# Fitting an antibody to the helix and loop of an HMA domain

The surface covered by this antibody ran along one helix of its target, through the loop that follows, and across to a second helix. It mixed charged side chains with a small hydrophobic patch formed by proline, alanine and phenylalanine. The target was an HMA domain-containing protein from Bacteroidota, and the binder was an antibody Fv.

Target sequence: MATLKFKTTLMCSGCVSKVQGPLDKMEGVQNWTVDTDSADKTLTVEVDNPEVGEKVTEAVKKFGFECEPA

Starting design: VH: EVQLVESGGGLVKPGGSLRLSCAASGFTFSDSEMNWVRQAPGKGLEWVGRIRSKAYGYPTDYAAPVKGRFTISRDDSKNTLYLQMNSLKSEDTAVYYCTTDASIRGDGNPFAYWGQGTLVTVSS VL: QSVLTQPPSVSGAPGQRVTISCTGSSSNIGGGQYVYWYQQLPGTAPKLIIYGNNKRASGVPDRFSASKSGPSASLAITGLQAEDEADYYCQSFDLDLFDVDVFGTGTKVTVL

Co-folded model of the target and the binder:
Amino acid sequence: MATLKFKTTLMCSGCVSKVQGPLDKMEGVQNWTVDTDSADKTLTVEVDNPEVGEKVTEAVKKFGFECEPA
Amino acid sequence: EVQLVESGGGLVKPGGSLRLSCAASGFTFSDSEMNWVRQAPGKGLEWVGRIRSKAYGYPTDYAAPVKGRFTISRDDSKNTLYLQMNSLKSEDTAVYYCTTDASIRGDGNPFAYWGQGTLVTVSS
Amino acid sequence: QSVLTQPPSVSGAPGQRVTISCTGSSSNIGGGQYVYWYQQLPGTAPKLIIYGNNKRASGVPDRFSASKSGPSASLAITGLQAEDEADYYCQSFDLDLFDVDVFGTGTKVTVL
């Protein structure tokens, strides 16, 4: 179990709702949250394996948002 | 016990409109994701669309074949899901199922519970 | 709309093992999205039997099992019984279709 953090462009609840489906349904993601009030719009993800982070990054980017490891 | 009961199906001509309802009980409706899934006679399952919970502000998503023609809404005070179908086509003929995650979190279980369906027939 | 490909039918005698394949792509199963399985008995609504790739839903006997490898998933039924005769669908989430759930083409299981 590991906690990963990402800098994102998820600016509002509408943006967050677009990534809800892919993140809720992603194997190895146990929990996730987005701090839309922070400067970095930090996405925090609890994962079974740190390698899941690459899939998280790819999913968020496919939905039109920037996502880079923090 | 989770229960979902669809109603409003029937026979309609092409170009017509129909409104389906789904009465829900046995779970916290306002926390749930609700979906419509359809099945043409003798065919497989096809996702139609969804409406997310109050916590997300009720956003909706639609499958391409129905986008712009179908509208999903919900009334949390009545525990009821709606599907407004406009500009109906013969390919919309199907049994329409209401489904829910029943507010269960974790493995993202989007179609945990199903109603028995309501038949919509679009025919001239 | 994307689909997950399943064989149209499989059959087995009572007591035998049958398997049902479900082939997706890198945008769904191969991209790390969960696989779910549904049983649809004749004339009834679908019922969830497997969630989270390999977890049995409440009340589902342990003769049902599932696995996932790469872009593909498999449902196995051992000790096949007459009541298992039904249509079976896999389902996953497709990342390329912007928040779209996709179902498999369906497999009819016939008990001989």

All structures and outcomes here were computed predictions, and none was measured. Numbering is sequential along each chain, with no antibody scheme applied. Binder residues carry VH or VL, and unprefixed residues belong to the target. Each step mutated the best design so far, called the incumbent.

## CDR-L1 and the target loop

Step 1 paired VL G31R with VL Y34I and scored below the starting design. VL Y34 had lain against K25, M26 and E27, with a hydrogen bond joining its backbone to that of K25, while VL G31 only grazed K55. The variant could not be placed reliably, so its contacts offered no explanation.

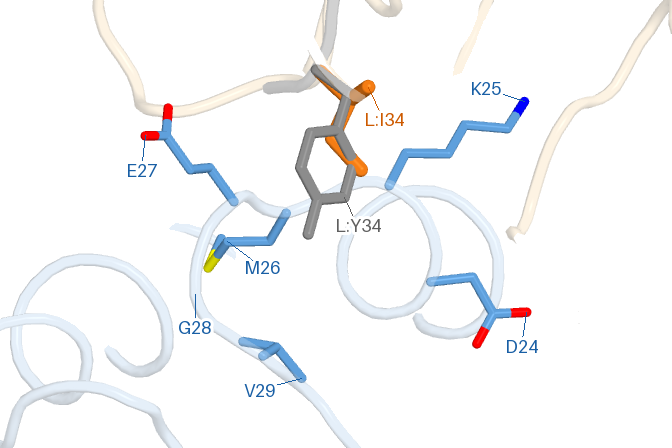
VL Y34I, overlaid on the earlier design's pose near K25, M26 and E27, with the old side chain gray, the new one orange and target residues blue. Only one of the repeated predictions is pictured each time, with dashes for its possible hydrogen bonds; the discussion ignores those that don't recur across predictions.

In step 2, VL Q33L scored above the start and became the incumbent. The glutamine had hydrogen-bonded to the backbone of P22. Leucine instead rested against K25, which lost its contact with VH P110. Lysine has a long hydrocarbon stem beneath its charge, and covering that stem may have been worth more than the polar contact.

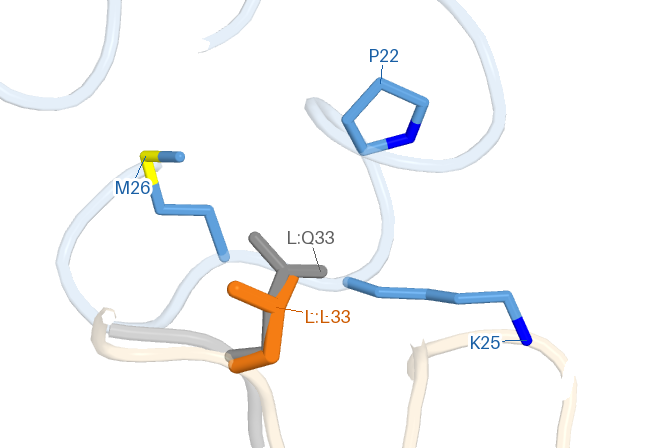
VL Q33L beside P22, K25 and M26.

## CDR-H2 and CDR-L3 on the helices

The combination of VH Y56N and VL D96Q, step 3, scored below the incumbent. In CDR-H2, asparagine kept the tyrosine's hydrogen bond to Q20 but gave up its packing against S17 and Q20. In CDR-L3, neutral glutamine made no lasting contact where aspartate had formed a salt bridge with K62. Either loss could have mattered.

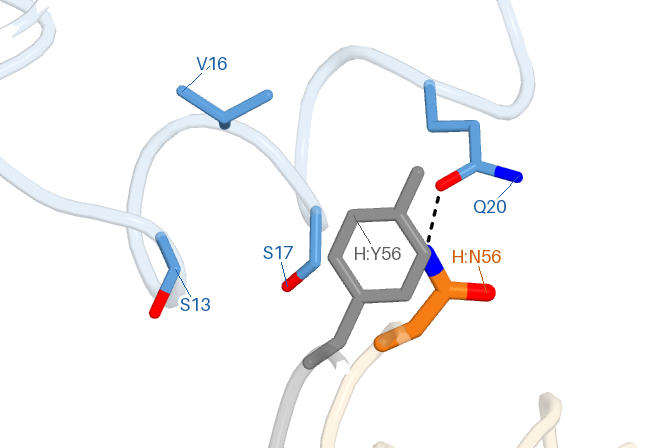
VH Y56N near S13, V16, S17 and Q20.

Step 4 brought together VH Y56F, VL G31E and VL D96F, and scored far below the incumbent. No dependable binding arrangement emerged. Chemically, phenylalanine could reproduce neither the hydroxyl of VH Y56 near Q20 nor the charge of VL D96 opposite K62, although the new acid near K55 may also have contributed.

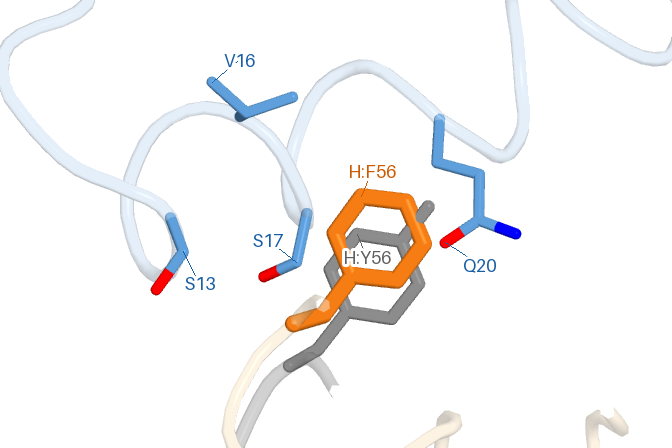
VH Y56F with S13, V16, S17 and Q20.

## Around D24, K25 and F63

With VH N109R, VL Y34N and VL D99N, step 5 scored above the incumbent, and all three mutations were carried forward. In CDR-H3, VH N109 had only brushed the target, whereas arginine lay along D24, formed a salt bridge with it and hydrogen-bonded to K25 through its own backbone. VL N34 gave up packing on M26 but kept the main-chain link to K25 and added a side-chain hydrogen bond to that residue's backbone. VL N99 stayed against F63 and gained a hydrogen bond to the backbone of K18. Any of these new polar contacts could have helped.

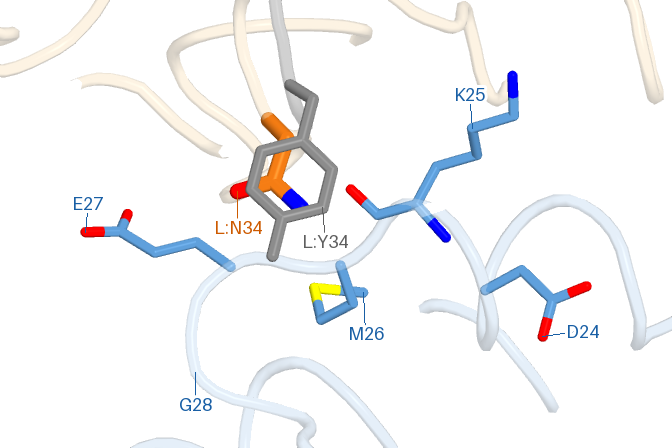
VL Y34N along the target from D24 to G28.

Step 6, VL Y36D in CDR-L1, scored about level with the incumbent and was not kept. The tyrosine had only skimmed K25. An acid near a lysine might seem attractive, but the short aspartate formed no stable contact. Elsewhere, the backbone of VH G108 gained a hydrogen bond to K25, with no evident net benefit.

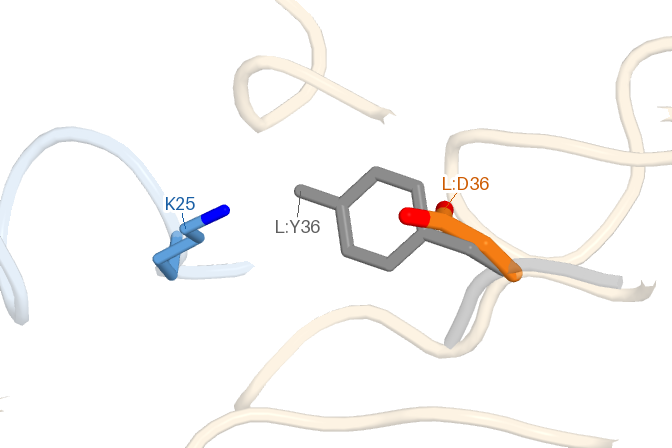
VL Y36D near K25.

VL G31A and VL Y36F together, in step 7, roughly tied with the incumbent, which stayed in place. Alanine grazed M26 and K55 as glycine had, and phenylalanine lost the faint touch on K25. VL L95 picked up packing against A59 and F63. Both mutated positions seemed peripheral enough to tolerate modest changes.

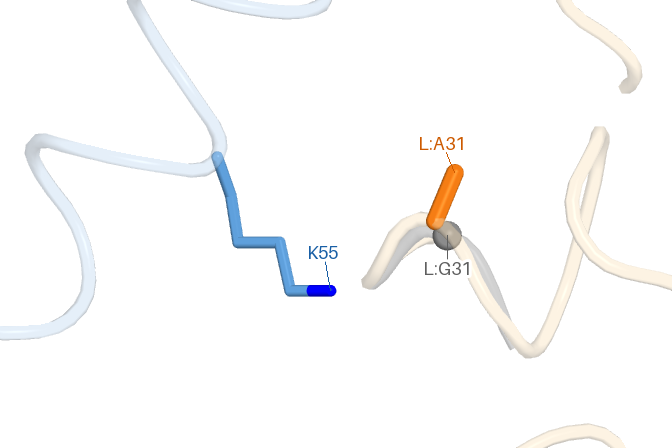
VL G31A near K55.

Step 8 tried VL N99M alone and scored below the incumbent. Methionine packed against K18 and F63, and VH Y56 gained contact with V16, but the hydrogen bond to the K18 backbone disappeared. This suggested that a well-placed amide suited the position better than extra hydrophobic surface.

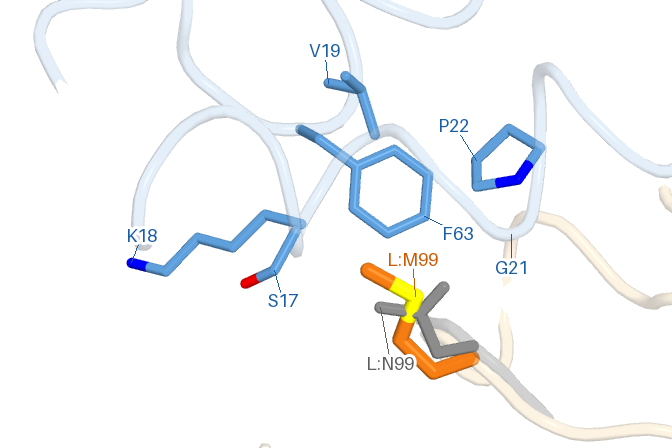
VL N99M among K18, G21, P22 and F63.

A pair of arginines, VH G108R and VL N34R, put step 9 below the incumbent. VH R108 turned a marginal contact into packing and a salt bridge with D24. VL R34 kept the main-chain link to K25, while its side chain bonded to the backbones of D24, M26 and V29 in place of K25. These favorable-looking contacts did not explain the drop, though added positive charge near K25 may have carried a cost.

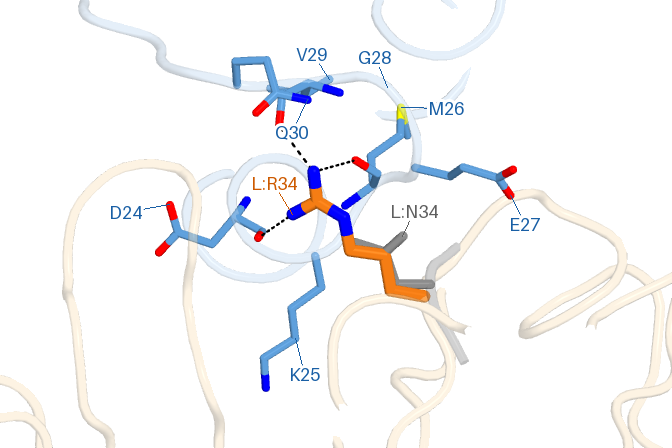
VL N34R beside D24, K25, M26, E27 and V29.

## The Q20 helix and the edge of CDR-L1

Step 10 combined VH Y56D, VL G32F and VL F93W, and landed far below the incumbent. Previously, VH Y56 had covered S17 and Q20, VL G32 had bonded backbone to backbone with E27, and VL F93 had sat against G21, P22 and K25. The variant's placement was too uncertain to interpret, leaving lost VH packing and VL crowding as guesses.

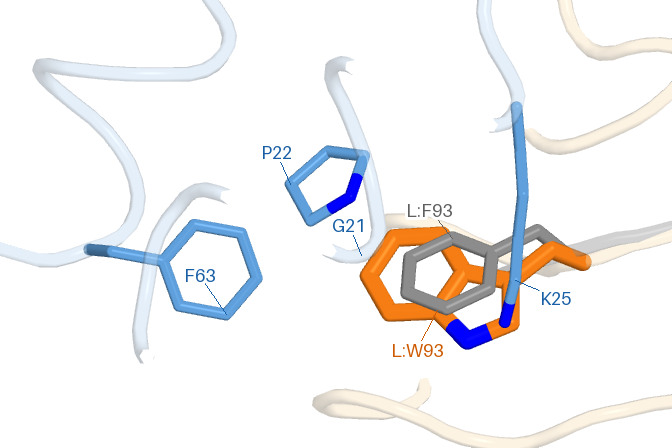
VL F93W with G21, P22, K25 and F63.

For step 11, the mutations were VH R52Y and VL G32I, and the design scored far below the incumbent. Tyrosine replaced the arginine's hydrogen bond to the S17 backbone with packing on Q20. Isoleucine retained the backbone bond to E27 and added contact with M26 and K55. The lost hydrogen bond, or strain from putting a branched residue in place of flexible glycine, may have outweighed the new packing.

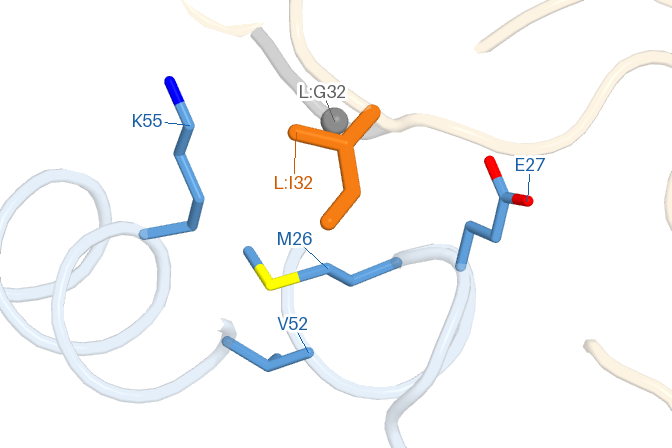
VL G32I near M26, E27, V52 and K55.

VL L33I, step 12, scored on a par with the incumbent, so leucine stayed. Both isomers leaned on K25, consistent with a position that favored an aliphatic side chain without much regard for its branching.

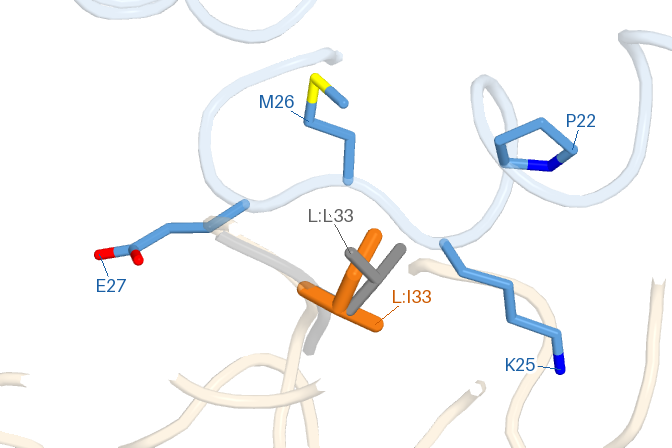
VL L33I beside P22, K25, M26 and E27.

In step 13, VH E33D with VL G31D scored below the incumbent. Both positions had been only lightly engaged. Now VH D33, in CDR-H1, hydrogen-bonded to Q20, and VL D31 formed a salt bridge with K55, while other VH residues gained contacts with V16, D24 and W32. However, VL D31 also sat close to E58, and repulsion between the acids may have offset those gains.

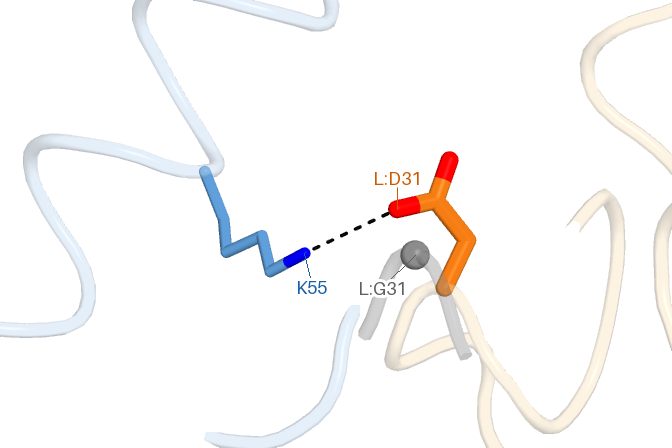
VL G31D near K55.

Step 14 introduced VH E33W and VL F98D, scored far above the incumbent and replaced it. Where glutamate had hardly reached Q20 and K25, tryptophan spread across Q20, G21 and D24. A glycine leaves an open spot on a helix surface, which a broad ring can cover. VL D98 gave up most of the phenylalanine's contact with F63. Elsewhere, VH Y56 extended onto S13 and V16, and VH D101 gained a salt bridge with K25. The tryptophan offered a plausible explanation, but neither mutation was tested alone.

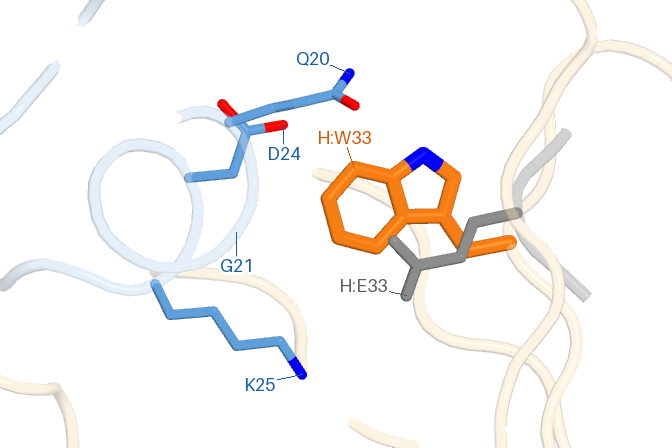
VH E33W with Q20, G21, D24 and K25.

On its own, VL G31R scored below the new incumbent in step 15. Glycine had skirted M26 and K55, and arginine extended this to E58 and K62 without engaging any firmly. The backbone of VL G30 lost its hydrogen bond to K55. That loss, or positive charge near the lysines, may have outweighed new packing by VH Y56 on W32 and VL L95 on P22.

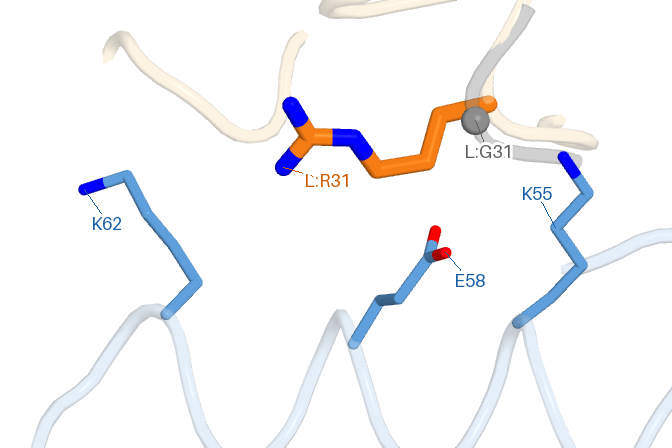
VL G31R near K55, E58 and K62.

## Across the helical face

Step 16, comprising VH P59D, VH R109T and VL L33Q, scored far below the incumbent. VH P59 had scarcely met S17, but the other mutations removed the arginine paired with D24 and the leucine covering K25 and M26. Stripping this central region was a plausible cause, though the prediction gave no trustworthy complex to inspect.

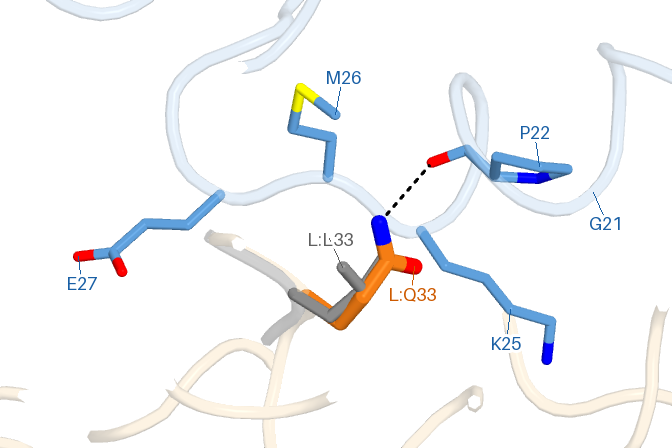
VL L33Q beside P22, K25 and M26.

The CDR-L3 mutations VL F93H and VL L95I left step 17 far below the incumbent. Histidine still met G21, P22 and K25, while isoleucine kept A59, K62 and F63 and added P22. The contacts alone therefore did not account for the result. A more polar ring or a differently branched side chain may have fitted this hydrophobic patch less well.

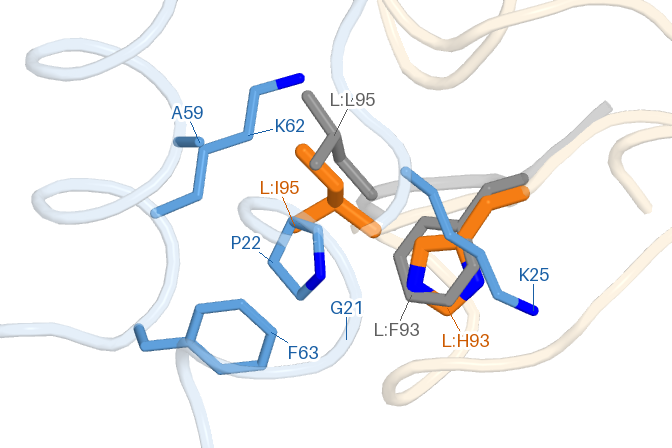
VL F93H and VL L95I with G21, P22, K25, A59, K62 and F63.

When step 18 made VH R52L and VL L33S, the design scored far below the incumbent. Its position on the target remained unresolved. Leucine could not supply the arginine's hydrogen bonds to Q20 and the S17 backbone, and serine offered little surface for K25 and M26, so either mutation could have been responsible.

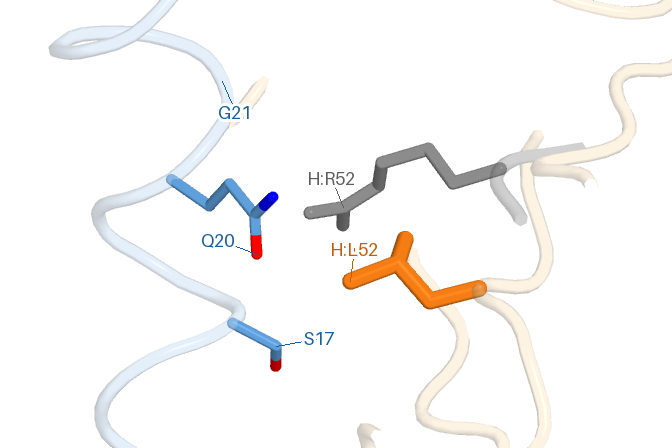
VH R52L near S17, Q20 and G21.

## The whole interface

The best design came from step 14 and scored far above the start, with a confidently predicted interface. It carried VH E33W and VH N109R, together with VL Q33L, VL Y34N, VL F98D and VL D99N.

Final design: VH: EVQLVESGGGLVKPGGSLRLSCAASGFTFSDSWMNWVRQAPGKGLEWVGRIRSKAYGYPTDYAAPVKGRFTISRDDSKNTLYLQMNSLKSEDTAVYYCTTDASIRGDGRPFAYWGQGTLVTVSS VL: QSVLTQPPSVSGAPGQRVTISCTGSSSNIGGGLNVYWYQQLPGTAPKLIIYGNNKRASGVPDRFSASKSGPSASLAITGLQAEDEADYYCQSFDLDLDNVDVFGTGTKVTVL

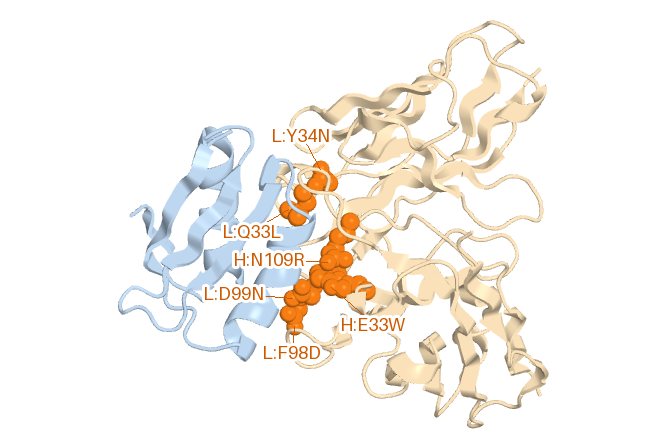
The final complex, with the target pale blue, the binder pale orange and side chains that differ from the start shown as orange spheres.

The predictions favored a binder that surrounded K25, with leucine or isoleucine at VL 33, phenylalanine at VL 93, and acids at VH 101 and VL 101 meeting its charge. Along the same helix, the best design used a broad aromatic ring at VH 33, tyrosine at VH 56, arginine at VH 52 for S17 and Q20, and arginine at VH 109 for D24. Asparagines at VL 34 and VL 99 bonded to the target's backbone. VL G32, VL N53 and VL K68 held E27, while VL L95 covered the hydrophobic patch and VL D96 paired with K62.

Single mutations argued against arginine at VL 31, glutamine at VL 33 and methionine at VL 99. Combined mutations gave less specific warnings against acids at VL 31, bulk at VL 32, and replacing VH R52, VH Y56, VL F93 or VL D96. Extra contacts alone did not reliably improve predicted binding, which tended to favor hydrophobic cover over the helix with well-placed polar partners around it.